The target is a bacterial KTSC domain-containing protein.

Target sequence: MKEIESYKLGKVQVTISETEKENKLLVECFDGEYKSDFMVSKYEYENYRRLMNQRITRAFSGESDGD

Starting nanobody, numbered sequentially along the chain: EVQLVESGGGLVQPGGSLRLSCAASGRTFSRYDMAWFRQAPGQEREFVAGISWDGDFTLYADSVRGRFTNSRDNSKNTLYLQMNSLRAEDTAVYYCAATSRRSVFGGQSEGNYDYWGQGTLVTVSS

A model of the two together, with the target as the first chain:
């Protein structure tokens, strides 16, 4: 497990690591209180960063999932 | 929670077409990124096509790009996979999968999906 990148989105610390699967990366998110993680492919990491970050921001905003 | 039920599988000749449906029940359909995965005997389950909860983003495995079309109708709580130009290697059980609001991103990684249907068999044989 090898970290390749980390950054902040507001209060959310995002850490992206290589996994034992060659084409898969682990995305770990932590805002000091809540944790969430998920997997992305290298293709998704390279091409869909803006979408990924928008989804992280929504998940940690505390908004009701009304729709 | 959410229940997913696939339908539309069957036997078809190479070059033929099928349309798979995945009916979602329970919580509102509009909350979920969704995808189709498939598994042939003796193989690992593989990603086929994914679609975002708002329908604005789709992703396809290279092996199906240009032949399969993934779409969703949130008013009917239904995910569709239109499969054209079918080949023998498309033979598999096809699974519908959905994230929950706890999942940040669905995409092509099966571990991100919380809800799974029981599958529908597609057989492509001459």
């Amino acid at each position: 497990m090898k970290e390749i990148e980390s950054y902040k989105l507001g209060k959310v610390q995002v850490t992206i690591s290589e996994t034992e699967k060659e084409n898969k990366l682990l995305v770990e998110c932590f805002d000091g209180e809540y944790k969430s993680d998920f997997m992305v492919s290298k293709y998704e990491y390279e091409n869909y960063r803006r979408l990924m970050n928008q989804r992280i921001t929504r998940a940690f905003s505390g908004e009701s999932d009304g729709d | 929670e959410v229940q997913l039920v696939e339908s539309g599988g069957g036997l078809v000749q190479p070059g033929g077409s099928l349309r798979l449906s995945c009916a979602a029940s329970g919580r509102t359909f509009s909350r979920y990124d969704m995808a189709w995965f498939r598994q042939a005997p003796g193989q690992e389950r593989e990603f086929v096509a994914g679609i975002s909860w708002d329908g604005d983003f789709t992703l396809y495995a290279d092996s199906v790009r240009g032949r399969f079309t993934n779409s969703r109708d949130n008013s009917k709580n239904t995910l569709y996979l239109q499969m054209n130009s079918l080949r023998a290697e498309d033979t598999a059980v096809y699974y519908c999968a959905a994230t929950s609001r706890r999942s940040v991103f669905g995409g092509q990684s099966e571990g991100n999906y919380d809800y799974w249907g029981q599958g529908t068999l597609v057989t492509v044989s001459s």

All structures and binding outcomes here are computed rather than measured.

## Variant 1

Three binder substitutions go in together: arginine 31 to asparagine (CDR1), and arginine 101 to histidine and phenylalanine 105 to lysine (CDR3). Both arginines touch target Asp65, while Phe105 rests against target Phe38, Val40, Glu44 and Leu51.

The predicted effect is negative, and no reliable pose emerges. Lysine probably suits that largely nonpolar patch poorly, but its share is not isolated.

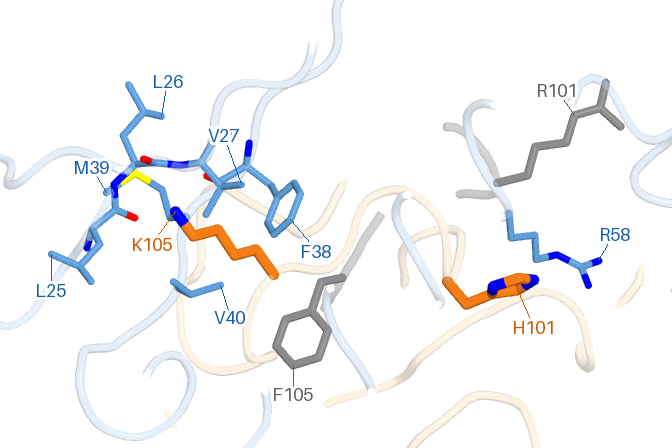
Phenylalanine 105 to lysine and arginine 101 to histidine, overlaid on the earlier pose near target Phe38 and Val40 (old side chains gray, new orange, target blue). Only one of the repeated predictions is pictured each time, with dashes for its possible hydrogen bonds; the text counts only contacts that most of the models share.

## Variant 2

Glutamine 108 to glutamate alters a CDR3 residue that hydrogen-bonds to target Ser41 and, through its backbone, Glu44.

This is predicted to strengthen binding and becomes the baseline. The bonds persist, but the new negative charge sits near Glu44, so the contacts do not explain the gain.

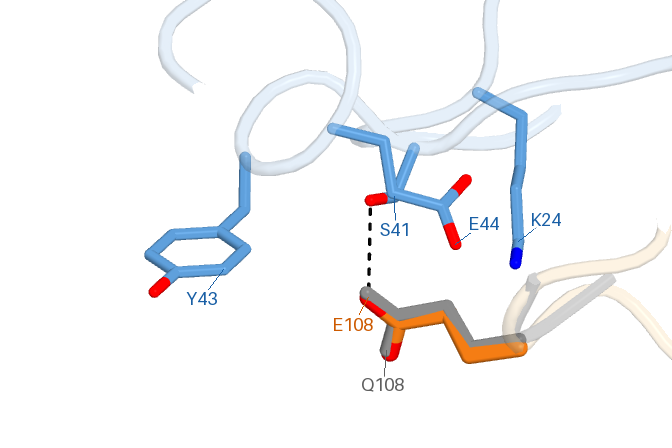
Glutamine 108 to glutamate, with target Ser41 and Glu44.

## Variant 3

Phenylalanine 105 to tryptophan enlarges the ring lying against target Phe38, Val40, Glu44 and Leu51.

The change is computed to be highly favorable and is carried forward. Trp105 keeps those neighbors, reaches target Tyr48, Met52 and Arg55, and hydrogen-bonds to Glu44. The indole likely fills the site better while supplying an NH donor.

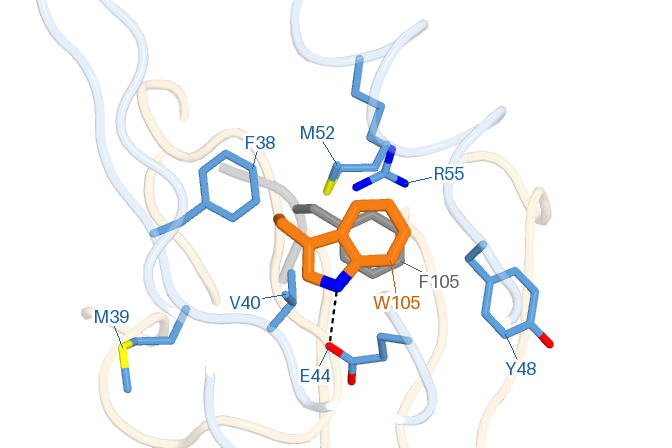
Phenylalanine 105 to tryptophan, with target Phe38, Glu44, Tyr48 and Met52.

## Variant 4

This variant combines aspartate 33 to glutamate (CDR1), phenylalanine 57 to leucine (CDR2) and threonine 99 to leucine (CDR3). Asp33 forms a salt bridge with target Arg55, Phe57 touches target Tyr48 and Leu51, and Thr99 has no stable contact.

By the model, it is much more likely to bind, and all three join the baseline. Their contacts are unchanged, but binder Arg31 now meets target Arg58, binder Tyr32 meets Arg55, and binder Glu108 loses its bond to target Ser41. CDR1 may sit better, though no single substitution can take credit.

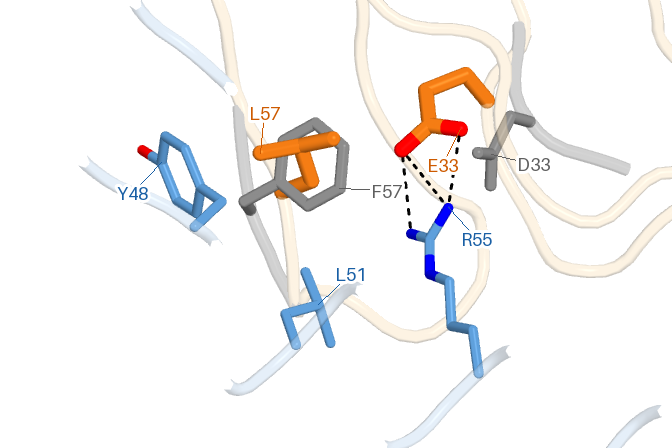
Phenylalanine 57 to leucine and aspartate 33 to glutamate, with target Tyr48, Leu51 and Arg55.

## Variant 5

Tryptophan 53 to tyrosine (CDR2) accompanies tryptophan 105 to phenylalanine and glycine 106 to proline (CDR3). Trp53 makes no lasting contact, Trp105 fills the nonpolar patch, and Gly106 grazes target Arg55.

The predicted effect is strongly negative, with no dependable pose. A smaller ring, a proline-stiffened loop or both could be responsible.

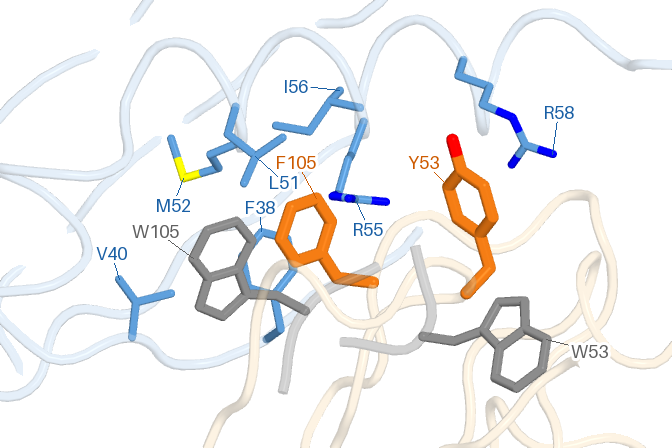
Tryptophan 105 to phenylalanine and tryptophan 53 to tyrosine, with target Phe38, Leu51 and Arg55.

## Variant 6

Tryptophan 105 to phenylalanine is now tested alone, replacing the indole that spans from target Phe38 to Arg55.

It is predicted to weaken binding greatly. Phe105 lacks the Glu44 hydrogen bond and misses target Tyr48 and Arg55, while the CDR1 contacts gained in variant 4 disappear. This substitution could therefore explain much of variant 5.

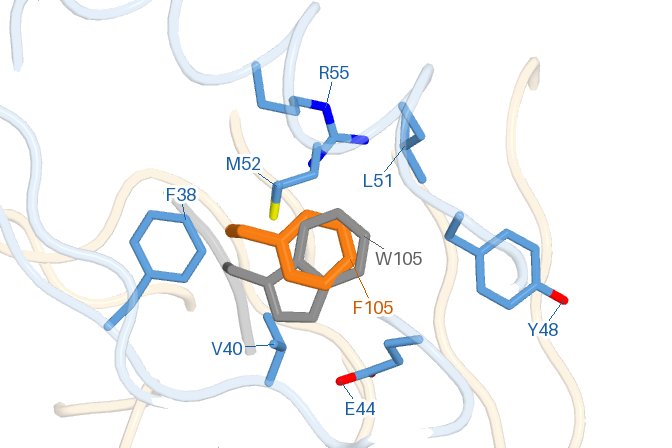
Tryptophan 105 to phenylalanine, with target Glu44, Tyr48 and Arg55.

## Variant 7

In CDR3, asparagine 112 to aspartate changes a residue that touches target Met39 and hydrogen-bonds to its backbone.

The result is computed to be very unfavorable, and the model finds no convincing placement. Asparagine's amide probably donates to a backbone carbonyl on this strand, which aspartate cannot do.

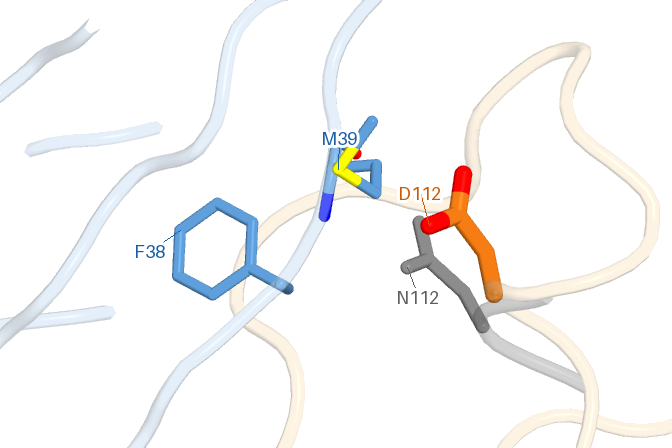
Asparagine 112 to aspartate, overlaid on the earlier pose beside target Phe38 and Met39.

## Variant 8

Tyrosine 32 to phenylalanine removes the hydroxyl from a CDR1 ring lying against target Arg55.

The model rates this variant less likely to bind. Phe32 has no persistent contact, and binder Arg31 leaves target Arg58. The hydroxyl may help hold the ring against the helix.

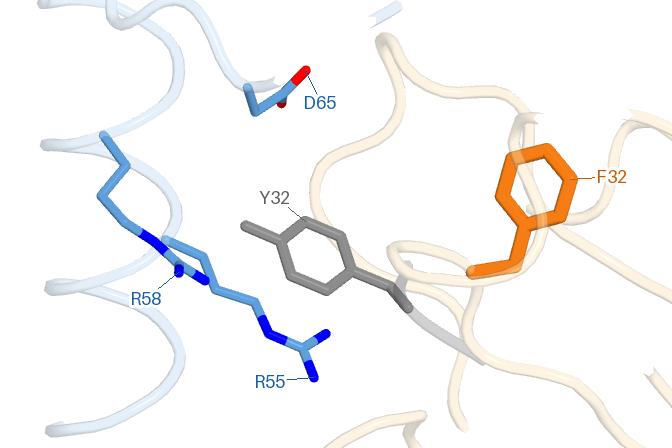
Tyrosine 32 to phenylalanine, with target Arg55 and Arg58.

## Variant 9

Glycine 106 to glutamate adds an acidic side chain where CDR3 only brushes target Arg55.

The predicted effect is sharply negative, leaving the pose uncertain. Despite the nearby positive charge, the loop may need glycine's small size or backbone freedom here.

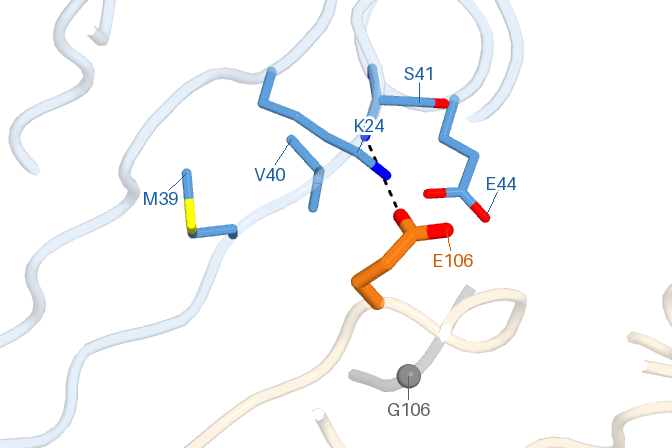
Glycine 106 to glutamate, with target Met39, Val40 and Glu44.

## Variant 10

Tryptophan 105 to tyrosine tries another hydrogen-bonding ring in the patch bordered by target Glu44, Tyr48 and Leu51.

This is computed to be highly unfavorable. Tyr105 still bonds to Glu44 but reaches neither Tyr48 nor Leu51, and CDR1 again loses contacts. A donor is apparently not enough without the indole's breadth.

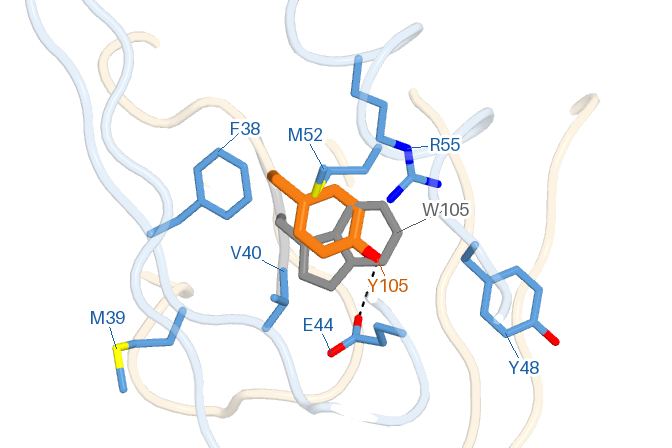
Tryptophan 105 to tyrosine, with target Phe38, Glu44 and Tyr48.

## Variant 11

The binder receives glutamate 33 to aspartate, glycine 106 to phenylalanine and serine 109 to valine. Glu33 pairs with target Arg55, Gly106 skims it, and Ser109 in CDR3 touches target Lys24 and Met39.

Together they are predicted to weaken binding substantially. Asp33 keeps the salt bridge, Phe106 leans on Arg55, and Val109 adds target Val40 and Ser41. The pose shifts, however: binder Arg102 pairs with target Asp37, while Arg31 and Tyr32 lose their helix contacts. Added bulk may displace the nanobody, though the causes are not separated.

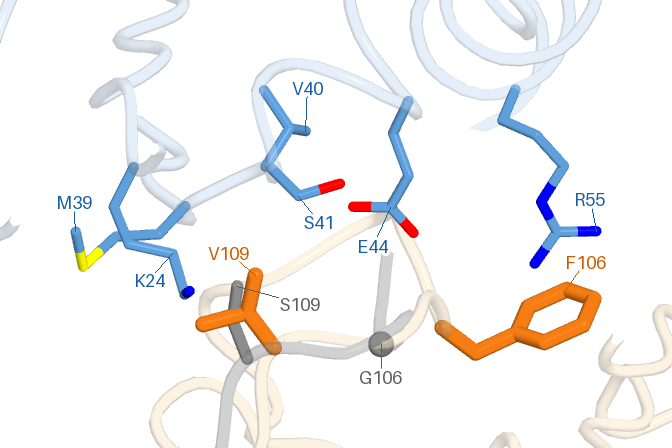
Serine 109 to valine and glycine 106 to phenylalanine, with target Lys24, Met39 and Arg55.

## Variant 12

Glycine 107 to serine adds a small side chain to a CDR3 position in marginal contact with target Glu44.

Binding is far less likely by the model, which settles on no clear pose. So light a contact explains little; the loop may require a backbone shape that favors glycine.

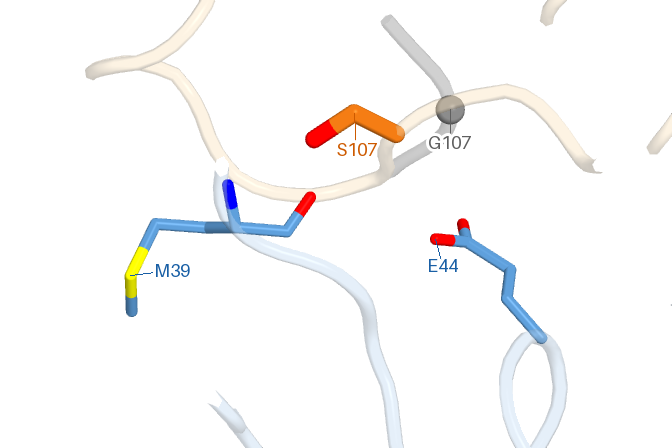
Glycine 107 to serine, overlaid on the earlier pose near target Met39 and Glu44.

## Variant 13

In CDR2, aspartate 56 to serine removes a charge resting against target Leu51.

The predicted effect is neutral, and the baseline keeps aspartate. Ser56 retains Leu51 and hydrogen-bonds to target Arg55, while binder Arg31 loses target Arg58 and binder Leu59 loses target Tyr48. These changes may offset one another.

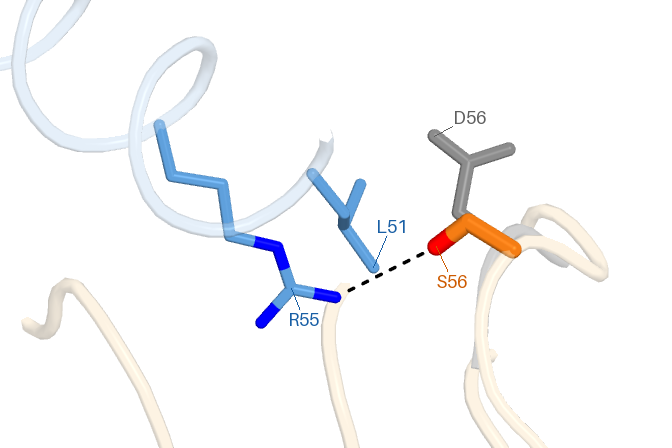
Aspartate 56 to serine, with target Leu51 and Arg55.

## Variant 14

Threonine 28 to valine (CDR1) comes with serine 52 to threonine and aspartate 54 to tyrosine (CDR2). Thr28 touches target Asp67, Ser52 just reaches target Arg55, and Asp54 has no regular partner.

The combination is computed to be strongly unfavorable. Neither Val28 nor Tyr54 holds a contact. Binder Thr52 and Trp53 now press on Arg55 and binder Tyr32 leaves it, suggesting a less suitable arrangement that cannot be traced to one substitution.

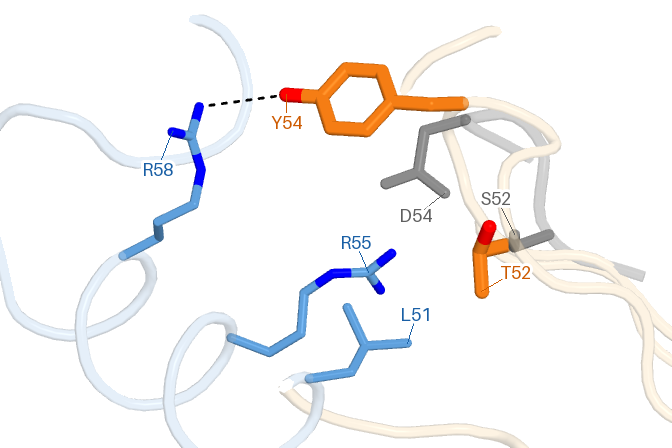
Serine 52 to threonine and aspartate 54 to tyrosine, with target Leu51, Arg55 and Arg58.

## Variant 15

Tyrosine 32 to alanine removes the whole ring that lies on target Arg55.

The substitution is predicted to weaken binding. Ala32 loses the contact, and a new salt bridge from binder Asp56 to Arg55 does not compensate. Alongside variant 8, this suggests that the complete phenol matters.

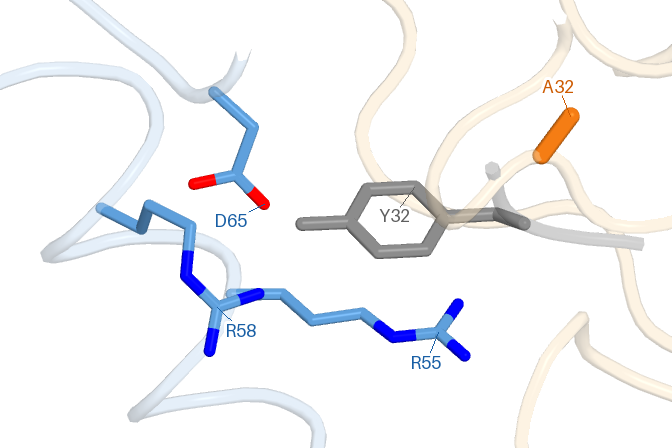
Tyrosine 32 to alanine, with target Arg55 and Arg58.

## Variant 16

Here the binder takes arginine 31 to tyrosine, tryptophan 105 to leucine and glutamate 108 to glutamine. Arg31 touches target Arg58 and Asp65, Trp105 occupies the nonpolar patch, and Glu108 bonds through its backbone to target Glu44.

The predicted effect is heavily negative, and no trustworthy pose results. Losing the indole is the likeliest cause given variants 6 and 10, although the other substitutions may contribute.

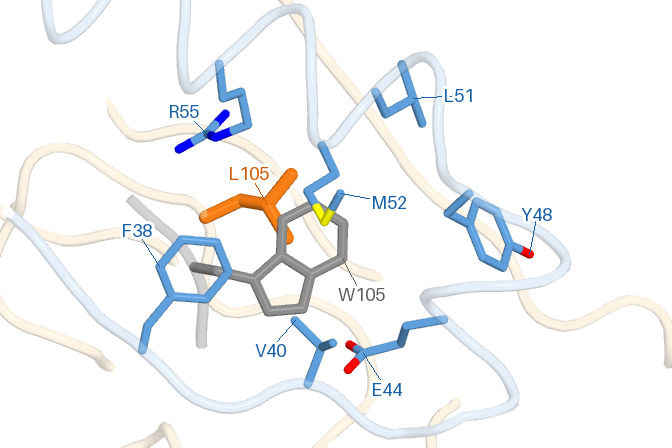
Tryptophan 105 to leucine, with target Phe38, Tyr48 and Met52.

## Variant 17

Arginine 101 to tyrosine replaces a CDR3 residue that now forms a salt bridge with target Asp67.

By the model, the variant is less likely to bind. Tyr101 only grazes target Ser64, so the target's acidic tail probably prefers a positive partner.

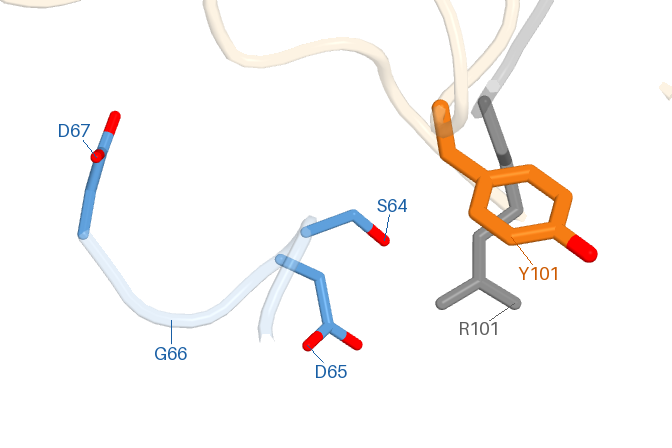
Arginine 101 to tyrosine, with target Ser64, Asp65 and Asp67.

## Variant 18

Serine 109 to aspartate puts a negative charge where the binder touches target Lys24 and Met39.

The change is computed to be very unfavorable. Asp109 forms a salt bridge with Lys24 and keeps Met39, while binder Arg31 loses target Arg58, so the contacts do not explain the size of the loss. Desolvating another acid next to binder Glu108 may be costly.

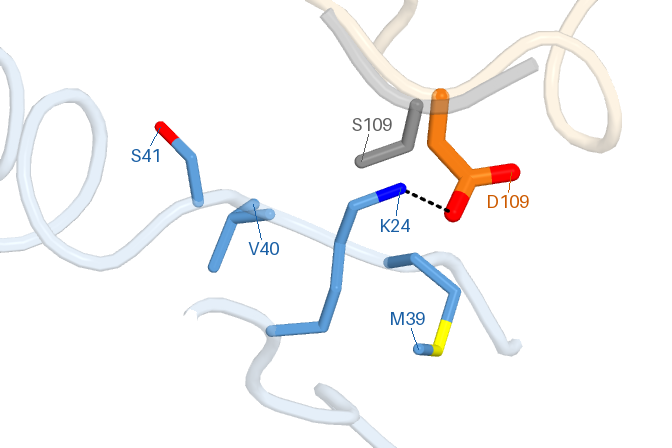
Serine 109 to aspartate, with target Lys24 and Met39.

## The resulting design

The best design overall is variant 4, predicted to bind far better than the start and with a confidently modelled interface. It carries glutamate at 33, leucine at 57 and 99, tryptophan at 105 and glutamate at 108.

Final sequence: EVQLVESGGGLVQPGGSLRLSCAASGRTFSRYEMAWFRQAPGQEREFVAGISWDGDLTLYADSVRGRFTNSRDNSKNTLYLQMNSLRAEDTAVYYCAALSRRSVWGGESEGNYDYWGQGTLVTVSS

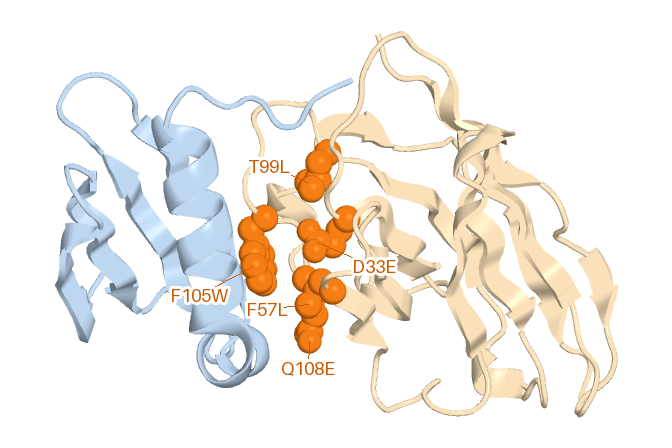
The final complex, with the target pale blue, the binder pale orange and the changed side chains as orange spheres.

The predictions favor tryptophan at binder position 105, covering target Phe38, Val40, Tyr48, Leu51 and Met52 and bonding to Glu44. Binder Val104, Leu57 and Leu59 supply further nonpolar packing in the model. Target Arg55 is met by an acid at binder position 33 and tyrosine at 32, the acidic tail by binder Arg101, and the Met39 backbone by the amide of binder Asn112. Glutamate is preferred to glutamine at 108 for unclear reasons, while 56 accepts aspartate or serine.

The predictions argue against smaller side chains at 105, replacing the glycines at 106 and 107, and acids at 109 or 112, even where a new salt bridge is available.